# Nanobody design against a nuclear transport factor 2 family protein

The target is a nuclear transport factor 2 family protein from Nitrobacteraceae.

Target sequence: MTENIRALFDRWERVWHEGRFDLIPDCVGSHYIRHDERGDRTVTRDEYAAELHTVHQDRPGIRVVVYDHSFSTDRAWFRFAFVWPDPTTGEKRSRAGMQSYRIEGGKLAETWITMLNLGTAWADEPQISWTRRKT

Starting nanobody, numbered sequentially along the chain: QVQLQESGGGLVQAGGSLRLSCAASGNIRSISSMGWYRQAPGKEREFVAGIGRVSTWYADSVKGRFTISRDNAKNTVYLQMNSLKPEDTAVYYCAAEDFYGSPDYWGQGTQVTVSS

In silico complex, binder last:
């Protein structure tokens, strides 16, 4: 149960941080429901993969830094921040937030994300990886 | 900084059309997406439509009636509003976000009034 979710997010981290976009079919369901400030939308796996590609094209070096997480039967919760070099100036940018996921069939099915203002960061130490705390 | 300038608001009869424009200037390379929000009197501001590099998305209440588009040469985003209803009456705000999340930049707003 938790081990299956840990494996999923270990793969998802490789997509984000190692450019392993070939793993997206093993991470994201055929349809993916997204809830954020812009309301609700459903994207196909291919649509979302295209969006993710543009994120990395526009912001090479972007990272998702996880500070805490909690896994349950079919849910995952993260406290995290996006960190990236400004595409024009190279200045380090950040935006702190929280995100939860619903998992279905071992893949991302639905997500709720809320972000604080641009420039925010958590003060505490991040985890070693998305699924592993510092000892 | 990014500046956003809306135009194209006005008074229109129900069933009519309007086209809103939003011109962006300043550090526009930092913008990941742009979009439109609206606020009717006494209500919370709500999302209407957004446009990124490869996708568009719409609030359910406007799907099929509104179309968002972009002219990259002019750094301008458009909202084509067709089949307008009185409930579309609101101040429409252009918004832009540096990266994912809430909009970081806002225009001053343009009034749209749909009479019955």
């Amino acid at each position: 149960m938790t081990e299956n979710i840990r494996a999923l997010f270990d793969r998802w981290e490789r997509v984000w941080h190692e450019g392993r976009f070939d793993l997206i079919p093993d991470c994201v369901g055929s349809h993916y429901i997204r809830h954020d400030e812009r309301g609700d939308r459903t994207v196909t796996r291919d649509e979302y993969a295209a969006e993710l590609h543009t994120v990395h094209q526009d912001r090479p070096g972007i990272r998702v830094v996880v500070y805490d997480h909690s896994f349950s039967t079919d849910r995952a919760w993260f406290r995290f921040a996006f960190v990236w070099p400004d595409p024009t100036t190279g200045e380090k940018r950040s935006r702190a937030g929280m995100q939860s996921y619903r998992i279905e069939g071992g893949k991302l099915a639905e997500t709720w994300i809320t972000m604080l203002n641009l420039g925010t960061a958590w003060a505490d130490e991040p985890q070693i990886s998305w699924t592993r705390r510092k000892t | 900084q990014v500046q956003l300038q809306e135009s194209g608001g006005g008074l229109v009869q129900a069933g009519g059309s309007l086209r809103l424009s939003c011109a962006a200037s300043g550090n526009i390379r930092s913008i990941s997406s742009m979009g439109w929000y609206r606020q009717a009197p006494g209500k919370e501001r709500e999302f209407v439509a957004g446009i990124g590099r490869v996708s568009t998305w719409y609030a359910d209440s406007v799907k099929g009636r509104f179309t968002i588009s972009r002219d990259n040469a002019k750094n301008t985003v458009y909202l084509q509003m067709n089949s307008l209803k009185p409930e579309d009456t609101a101040v429409y705000y252009c918004a832009a976000e540096d990266f994912y999340g809430s909009p970081d930049y806002w225009g001053q707003g343009t009034q749209v009034t749909v009479s019955s």

All structures and outcomes here are predictions, with no measured affinities behind them.

## Round 1: Arg29Ser

The binder change Arg29Ser, in CDR1, ranks about level with the starting design, which remains the parent sequence. The arginine only grazes target Pro87 and Thr88, and serine still brushes Thr88. Elsewhere, binder Asn27 loses its hydrogen bond to target Thr88, while the backbone of binder Ser102 gains one to target Arg95.

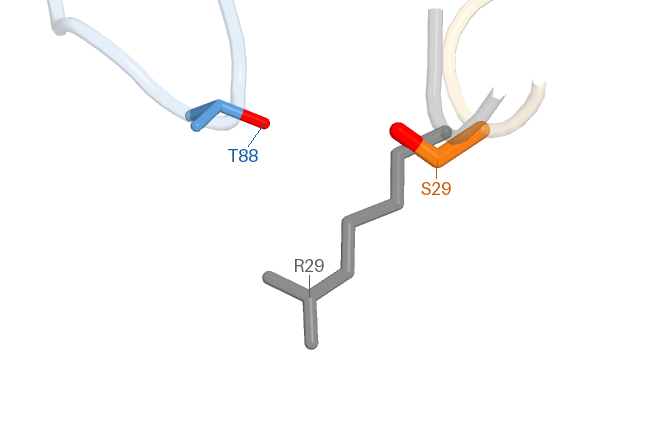
Arg29Ser beside target Thr88, with the old side chain gray, the new one orange and the target blue. Each close-up shows one of several predicted models, with close polar atoms joined by dashes; the text counts only contacts that most of the models share.

## Round 2: Arg53Lys

The predicted effect of Arg53Lys, in CDR2, is neutral, so the parent sequence stands. Both side chains rest against target Thr54 and form a salt bridge with target Asp58, suggesting that either long, positive residue serves.

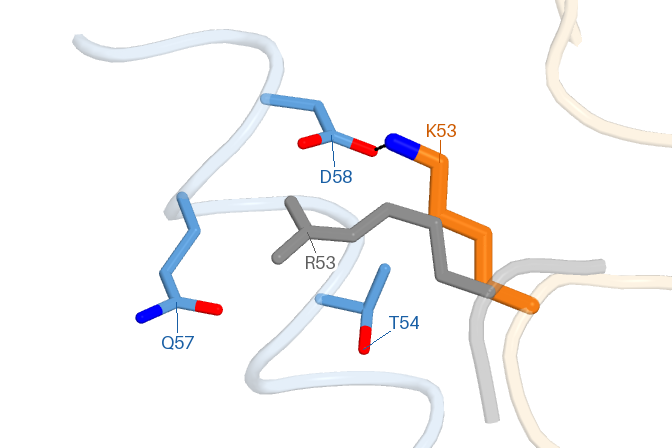
Arg53Lys with target Thr54, Gln57 and Asp58.

## Round 3: Arg53His

Arg53His ranks lower and is dropped. The variant cannot be placed reliably, so its contacts are unknown. Histidine is shorter than arginine or lysine and mostly uncharged, and probably cannot maintain the salt bridge to target Asp58.

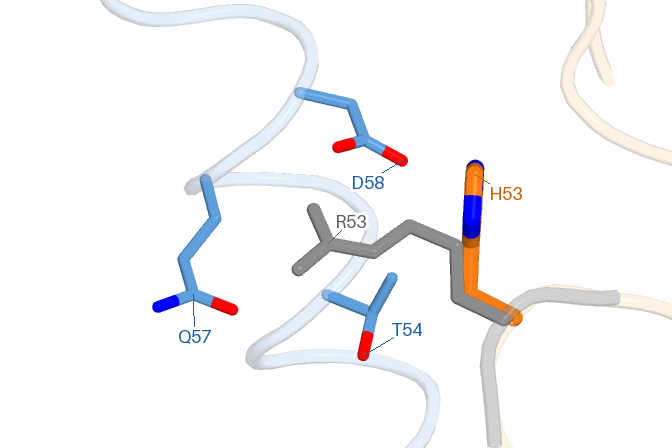
Arg53His with target Thr54, Gln57 and Asp58.

## Round 4: Asp98Glu

In CDR3, Asp98Glu has a positive predicted effect and enters the parent sequence. The backbone hydrogen bond to target Arg59 persists, as do the contact with target Leu118 and the nearby like charge of target Asp86. The salt bridge, however, moves from Arg59 to target Arg93. The extra methylene may let the carboxylate reach a better-placed partner.

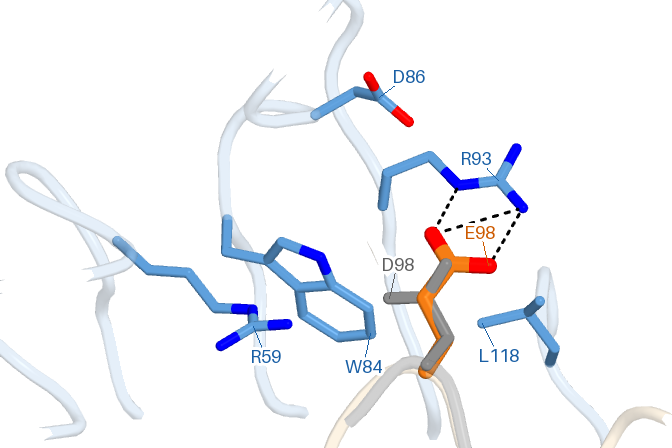
Asp98Glu among target Arg59, Asp86, Arg93 and Leu118.

## Round 5: Ser102Val

Ser102Val, also in CDR3, ranks higher and is kept. Serine lies against target Glu37; valine holds that contact and reaches target Met115 as well. Covering the methionine with a small hydrophobic group plausibly explains the gain.

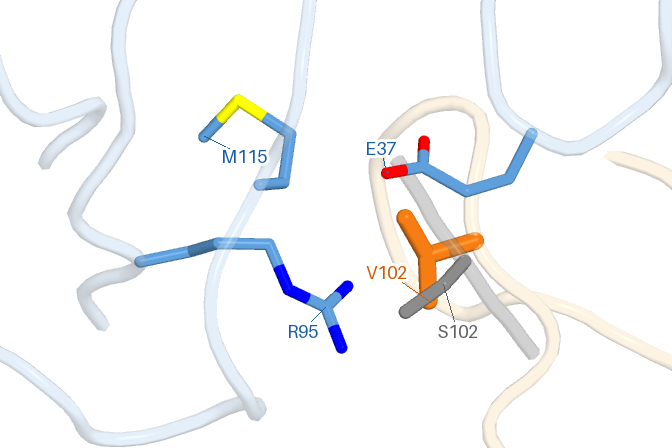
Ser102Val with target Glu37, Arg95 and Met115.

## Round 6: Phe99Lys and Asp104Trp

Together, the CDR3 changes Phe99Lys and Asp104Trp rank far lower, and neither is kept. In the parent sequence, Phe99 sits in a largely hydrophobic pocket of target Val55, Arg59, Ile62, Phe82 and Trp84, while Asp104 pairs with target Arg95. No dependable complex emerges for the variant. Burying a charge, removing the salt bridge, or both could be responsible.

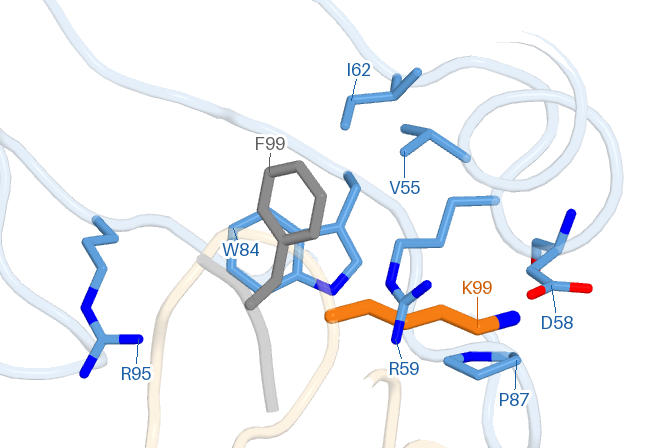
Phe99Lys, laid onto the earlier design's pose, with target Val55, Arg59, Ile62 and Trp84.

## Round 7: Ser30Tyr and Tyr100Ser

The predicted effect of Ser30Tyr in CDR1 with Tyr100Ser in CDR3 is negative, and the pair is discarded. Tyr30 keeps the backbone hydrogen bond to target Arg59, adds hydrogen bonds to target Asp86 and Thr88, and touches the intervening Pro87. Ser100 stays against target Phe82 but trades a hydrogen bond to target Arg34 for one to Arg95, and contact with target Ile113 for Met115. Losing the ring at position 100 may outweigh the additions, though neither change is tested alone.

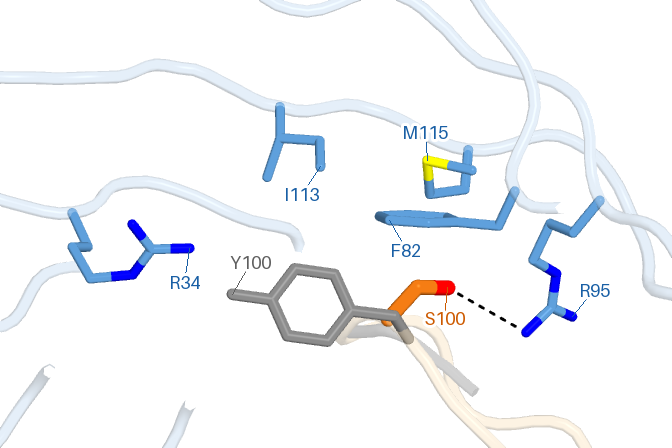
Tyr100Ser with target Arg34, Phe82, Arg95, Ile113 and Met115.

## Round 8: Ser30Gly

Ser30Gly ranks lower, so serine stays. The backbone hydrogen bond to target Arg59 survives, but binder Ser33 loses its hydrogen bond to target Arg38, and binder Val102 leaves target Glu37. Glycine may loosen CDR1 enough to disturb contacts farther away.

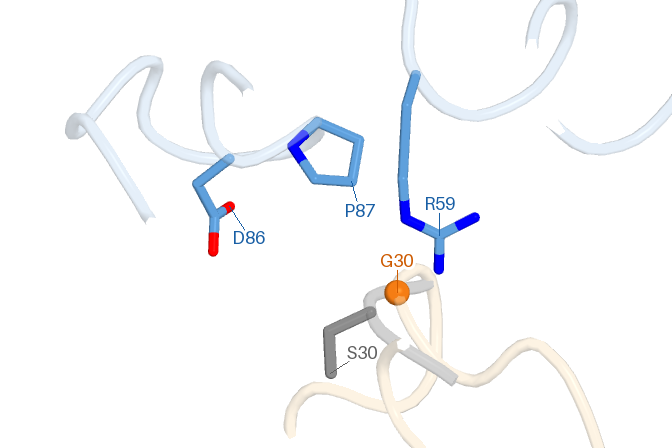
Ser30Gly near target Arg59, Asp86 and Pro87.

## Round 9: Ser32His and Phe99Leu

Combining Ser32His in CDR1 with Phe99Leu has a positive predicted effect, and both join the parent sequence. Ser32 skims target Arg59, and histidine adds only glancing contacts with target Thr54 and Val55. Leucine keeps most of the pocket and the backbone hydrogen bond to target Arg95, but misses target Ile62. Binder Tyr100 also loses target Arg34 and Ile113. These contacts do not explain the gain.

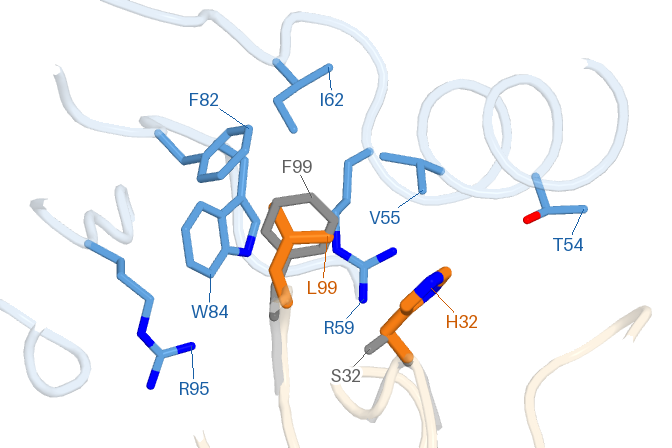
Phe99Leu and Ser32His with target Thr54, Val55, Arg59, Ile62, Phe82 and Trp84.

## Round 10: Leu99Val

With Leu99Val the design ranks lower, and leucine is retained. Valine touches target Ile62, Phe82 and Trp84, but gives up target Val55, Arg59 and the backbone hydrogen bond to Arg95. Neighbouring binder Tyr100 comes off Phe82. A short, beta-branched residue seems to seat the loop less well, despite being hydrophobic.

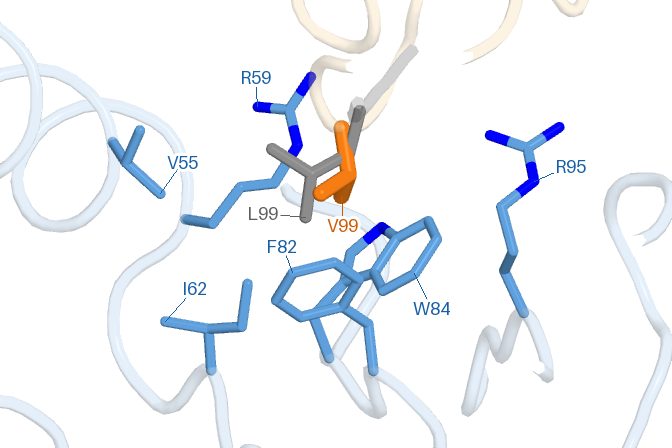
Leu99Val among target Val55, Arg59, Ile62, Phe82, Trp84 and Arg95.

## Round 11: Tyr100Arg and Asp104Ser

Tyr100Arg with Asp104Ser has a strongly negative predicted effect, leaving the parent sequence unchanged. There, Tyr100 lies against target Trp16 and Phe82, and Asp104 pairs with target Arg95. The variant's position is uncertain, but adding a positive charge and removing a negative one probably suits this arginine-rich surface poorly.

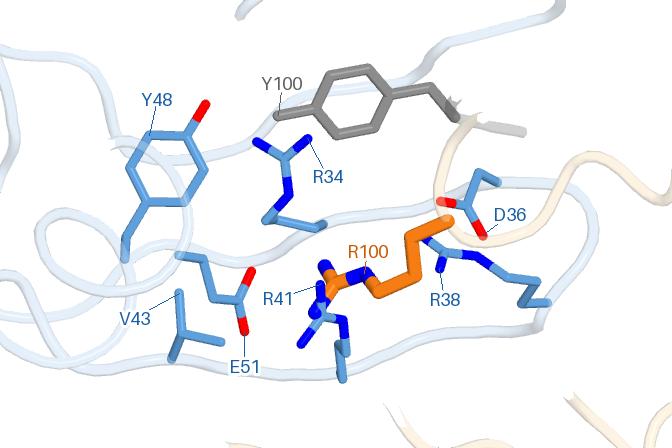
Tyr100Arg, laid onto the earlier design's pose, with target Arg34, Asp36, Arg38 and Arg41.

## Round 12: Ile31Glu and Tyr100Trp

The pair Ile31Glu and Tyr100Trp ranks far lower and is set aside, with no reliable arrangement to inspect. Ile31, in CDR1, hardly meets target Arg59, but may support its own loop. Tryptophan may be too bulky where tyrosine meets target Trp16 and Phe82. The two effects cannot be separated.

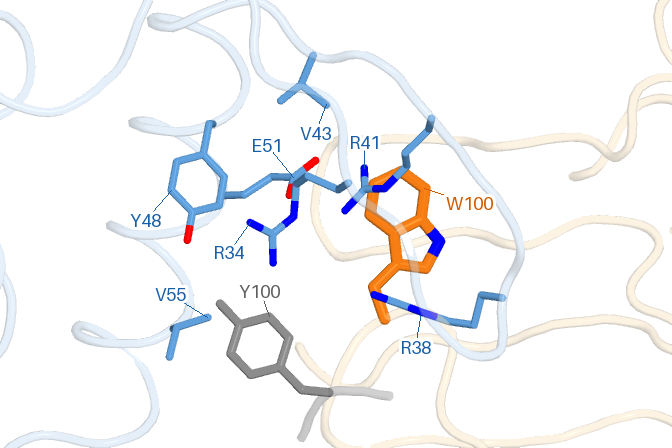
Tyr100Trp, laid onto the earlier design's pose, with target Arg34, Arg38, Tyr48 and Glu51.

## Round 13: His32Met and Gly101Arg

For His32Met with Gly101Arg, the predicted effect is strongly negative, and neither is carried forward. Methionine sits more closely against target Val55 and Arg59 than histidine does. In CDR3, glycine's light contacts give way to an arginine pressed against target Asp36, Arg38 and Arg41. Repulsion from those arginines is a likely cost, although Met32 may contribute.

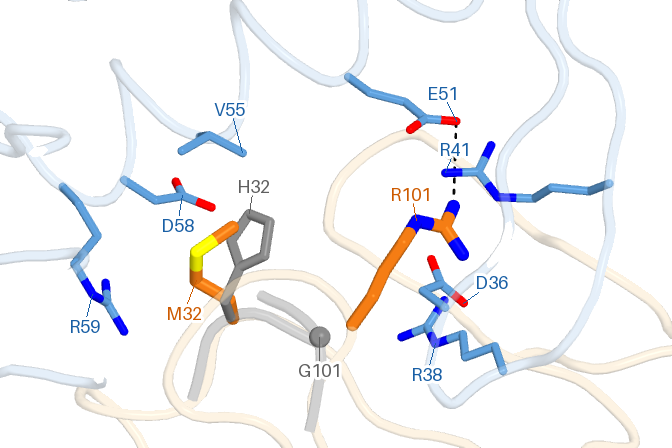
Gly101Arg and His32Met, with the old binder laid onto the new pose, near target Asp36, Arg38, Arg41, Val55 and Arg59.

## Round 14: Ser55Tyr and Leu99Phe

Ser55Tyr in CDR2 with Leu99Phe ranks higher, giving a new parent sequence. Tyrosine preserves serine's hydrogen bond to target Glu51 and spreads its ring across target Arg41, Val43, Glu47 and Glu51. The restored Phe99 regains target Ile62, and binder His32 now hydrogen-bonds to target Glu51. Broader packing probably helps, but the credit belongs to the pair.

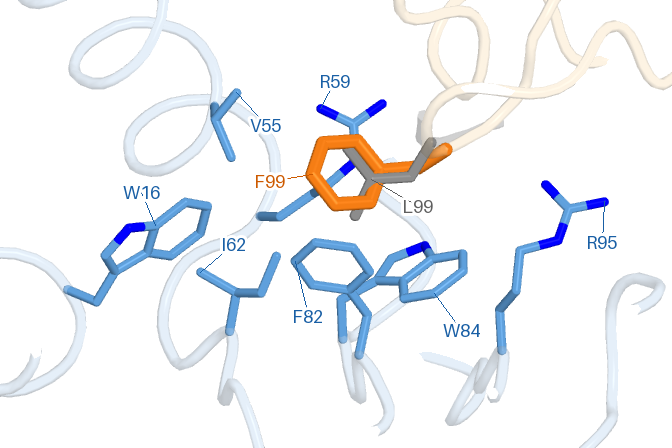
Leu99Phe among target Trp16, Val55, Ile62, Phe82 and Trp84.

## Round 15: Gly101Leu

Gly101Leu ranks far lower and is rejected. Glycine makes a backbone-to-backbone hydrogen bond with target Glu37; leucine loses it and touches target Ile113 instead. Binder His32 also shifts from target Glu51 to Asp58. Since both leucine and arginine appear in much lower-ranking variants, the loop may need glycine's small size or backbone freedom here.

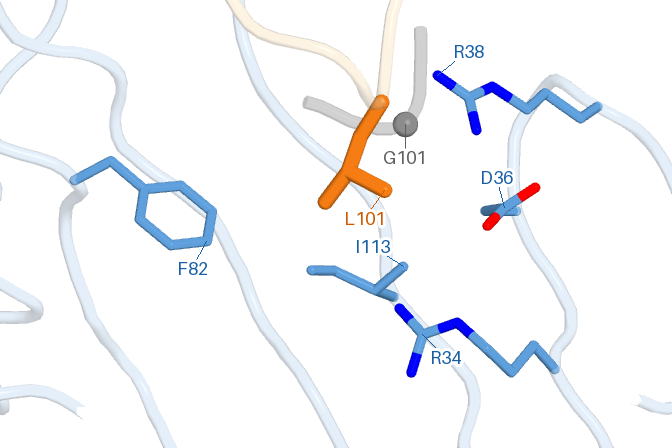
Gly101Leu with target Arg34, Asp36, Arg38, Phe82 and Ile113.

## The resulting design

The best design comes from round 14 and carries Ser32His, Ser55Tyr, Asp98Glu and Ser102Val. It ranks far higher than the start, and its interface is predicted with confidence.

Final sequence: QVQLQESGGGLVQAGGSLRLSCAASGNIRSIHSMGWYRQAPGKEREFVAGIGRVYTWYADSVKGRFTISRDNAKNTVYLQMNSLKPEDTAVYYCAAEEFYGVPDYWGQGTQVTVSS

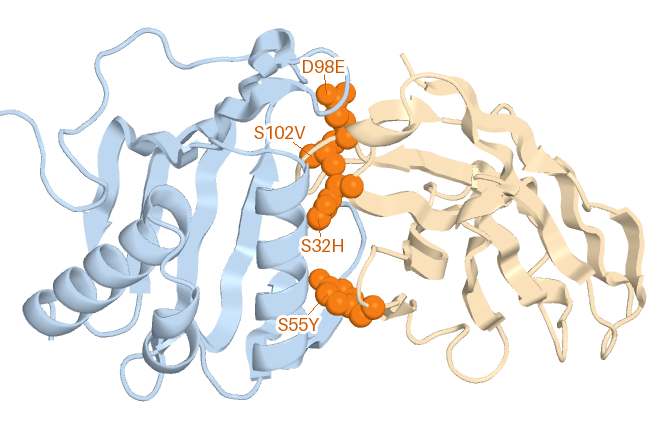
The final complex, with the target pale blue, the binder pale orange and side chains that differ from the start as orange spheres.

## What this target wants from a binder

The predictions favor a CDR3 with a hydrophobic centre and acidic flanks. Binder position 99 suits phenylalanine or leucine against target Val55, Phe82 and Trp84, followed by tyrosine at 100, glycine at 101 and valine at 102. Around them, binder Glu97, Glu98 and Asp104 pair with target Arg38, Arg93 and Arg95, respectively. Only Glu98 and Val102 show gains as single changes.

Outside CDR3, the predictions favor arginine or lysine at binder position 53, facing target Asp58, and serine over glycine at 30. Binder His32 and Tyr55 both engage target Glu51, though each arrives with a second change.

They disfavor histidine at binder position 53, valine at 99 and bulk at 101. Paired changes also argue, less directly, against putting a charge at 99, replacing Tyr100 or Asp104, or bringing positive charge close to the target's arginines.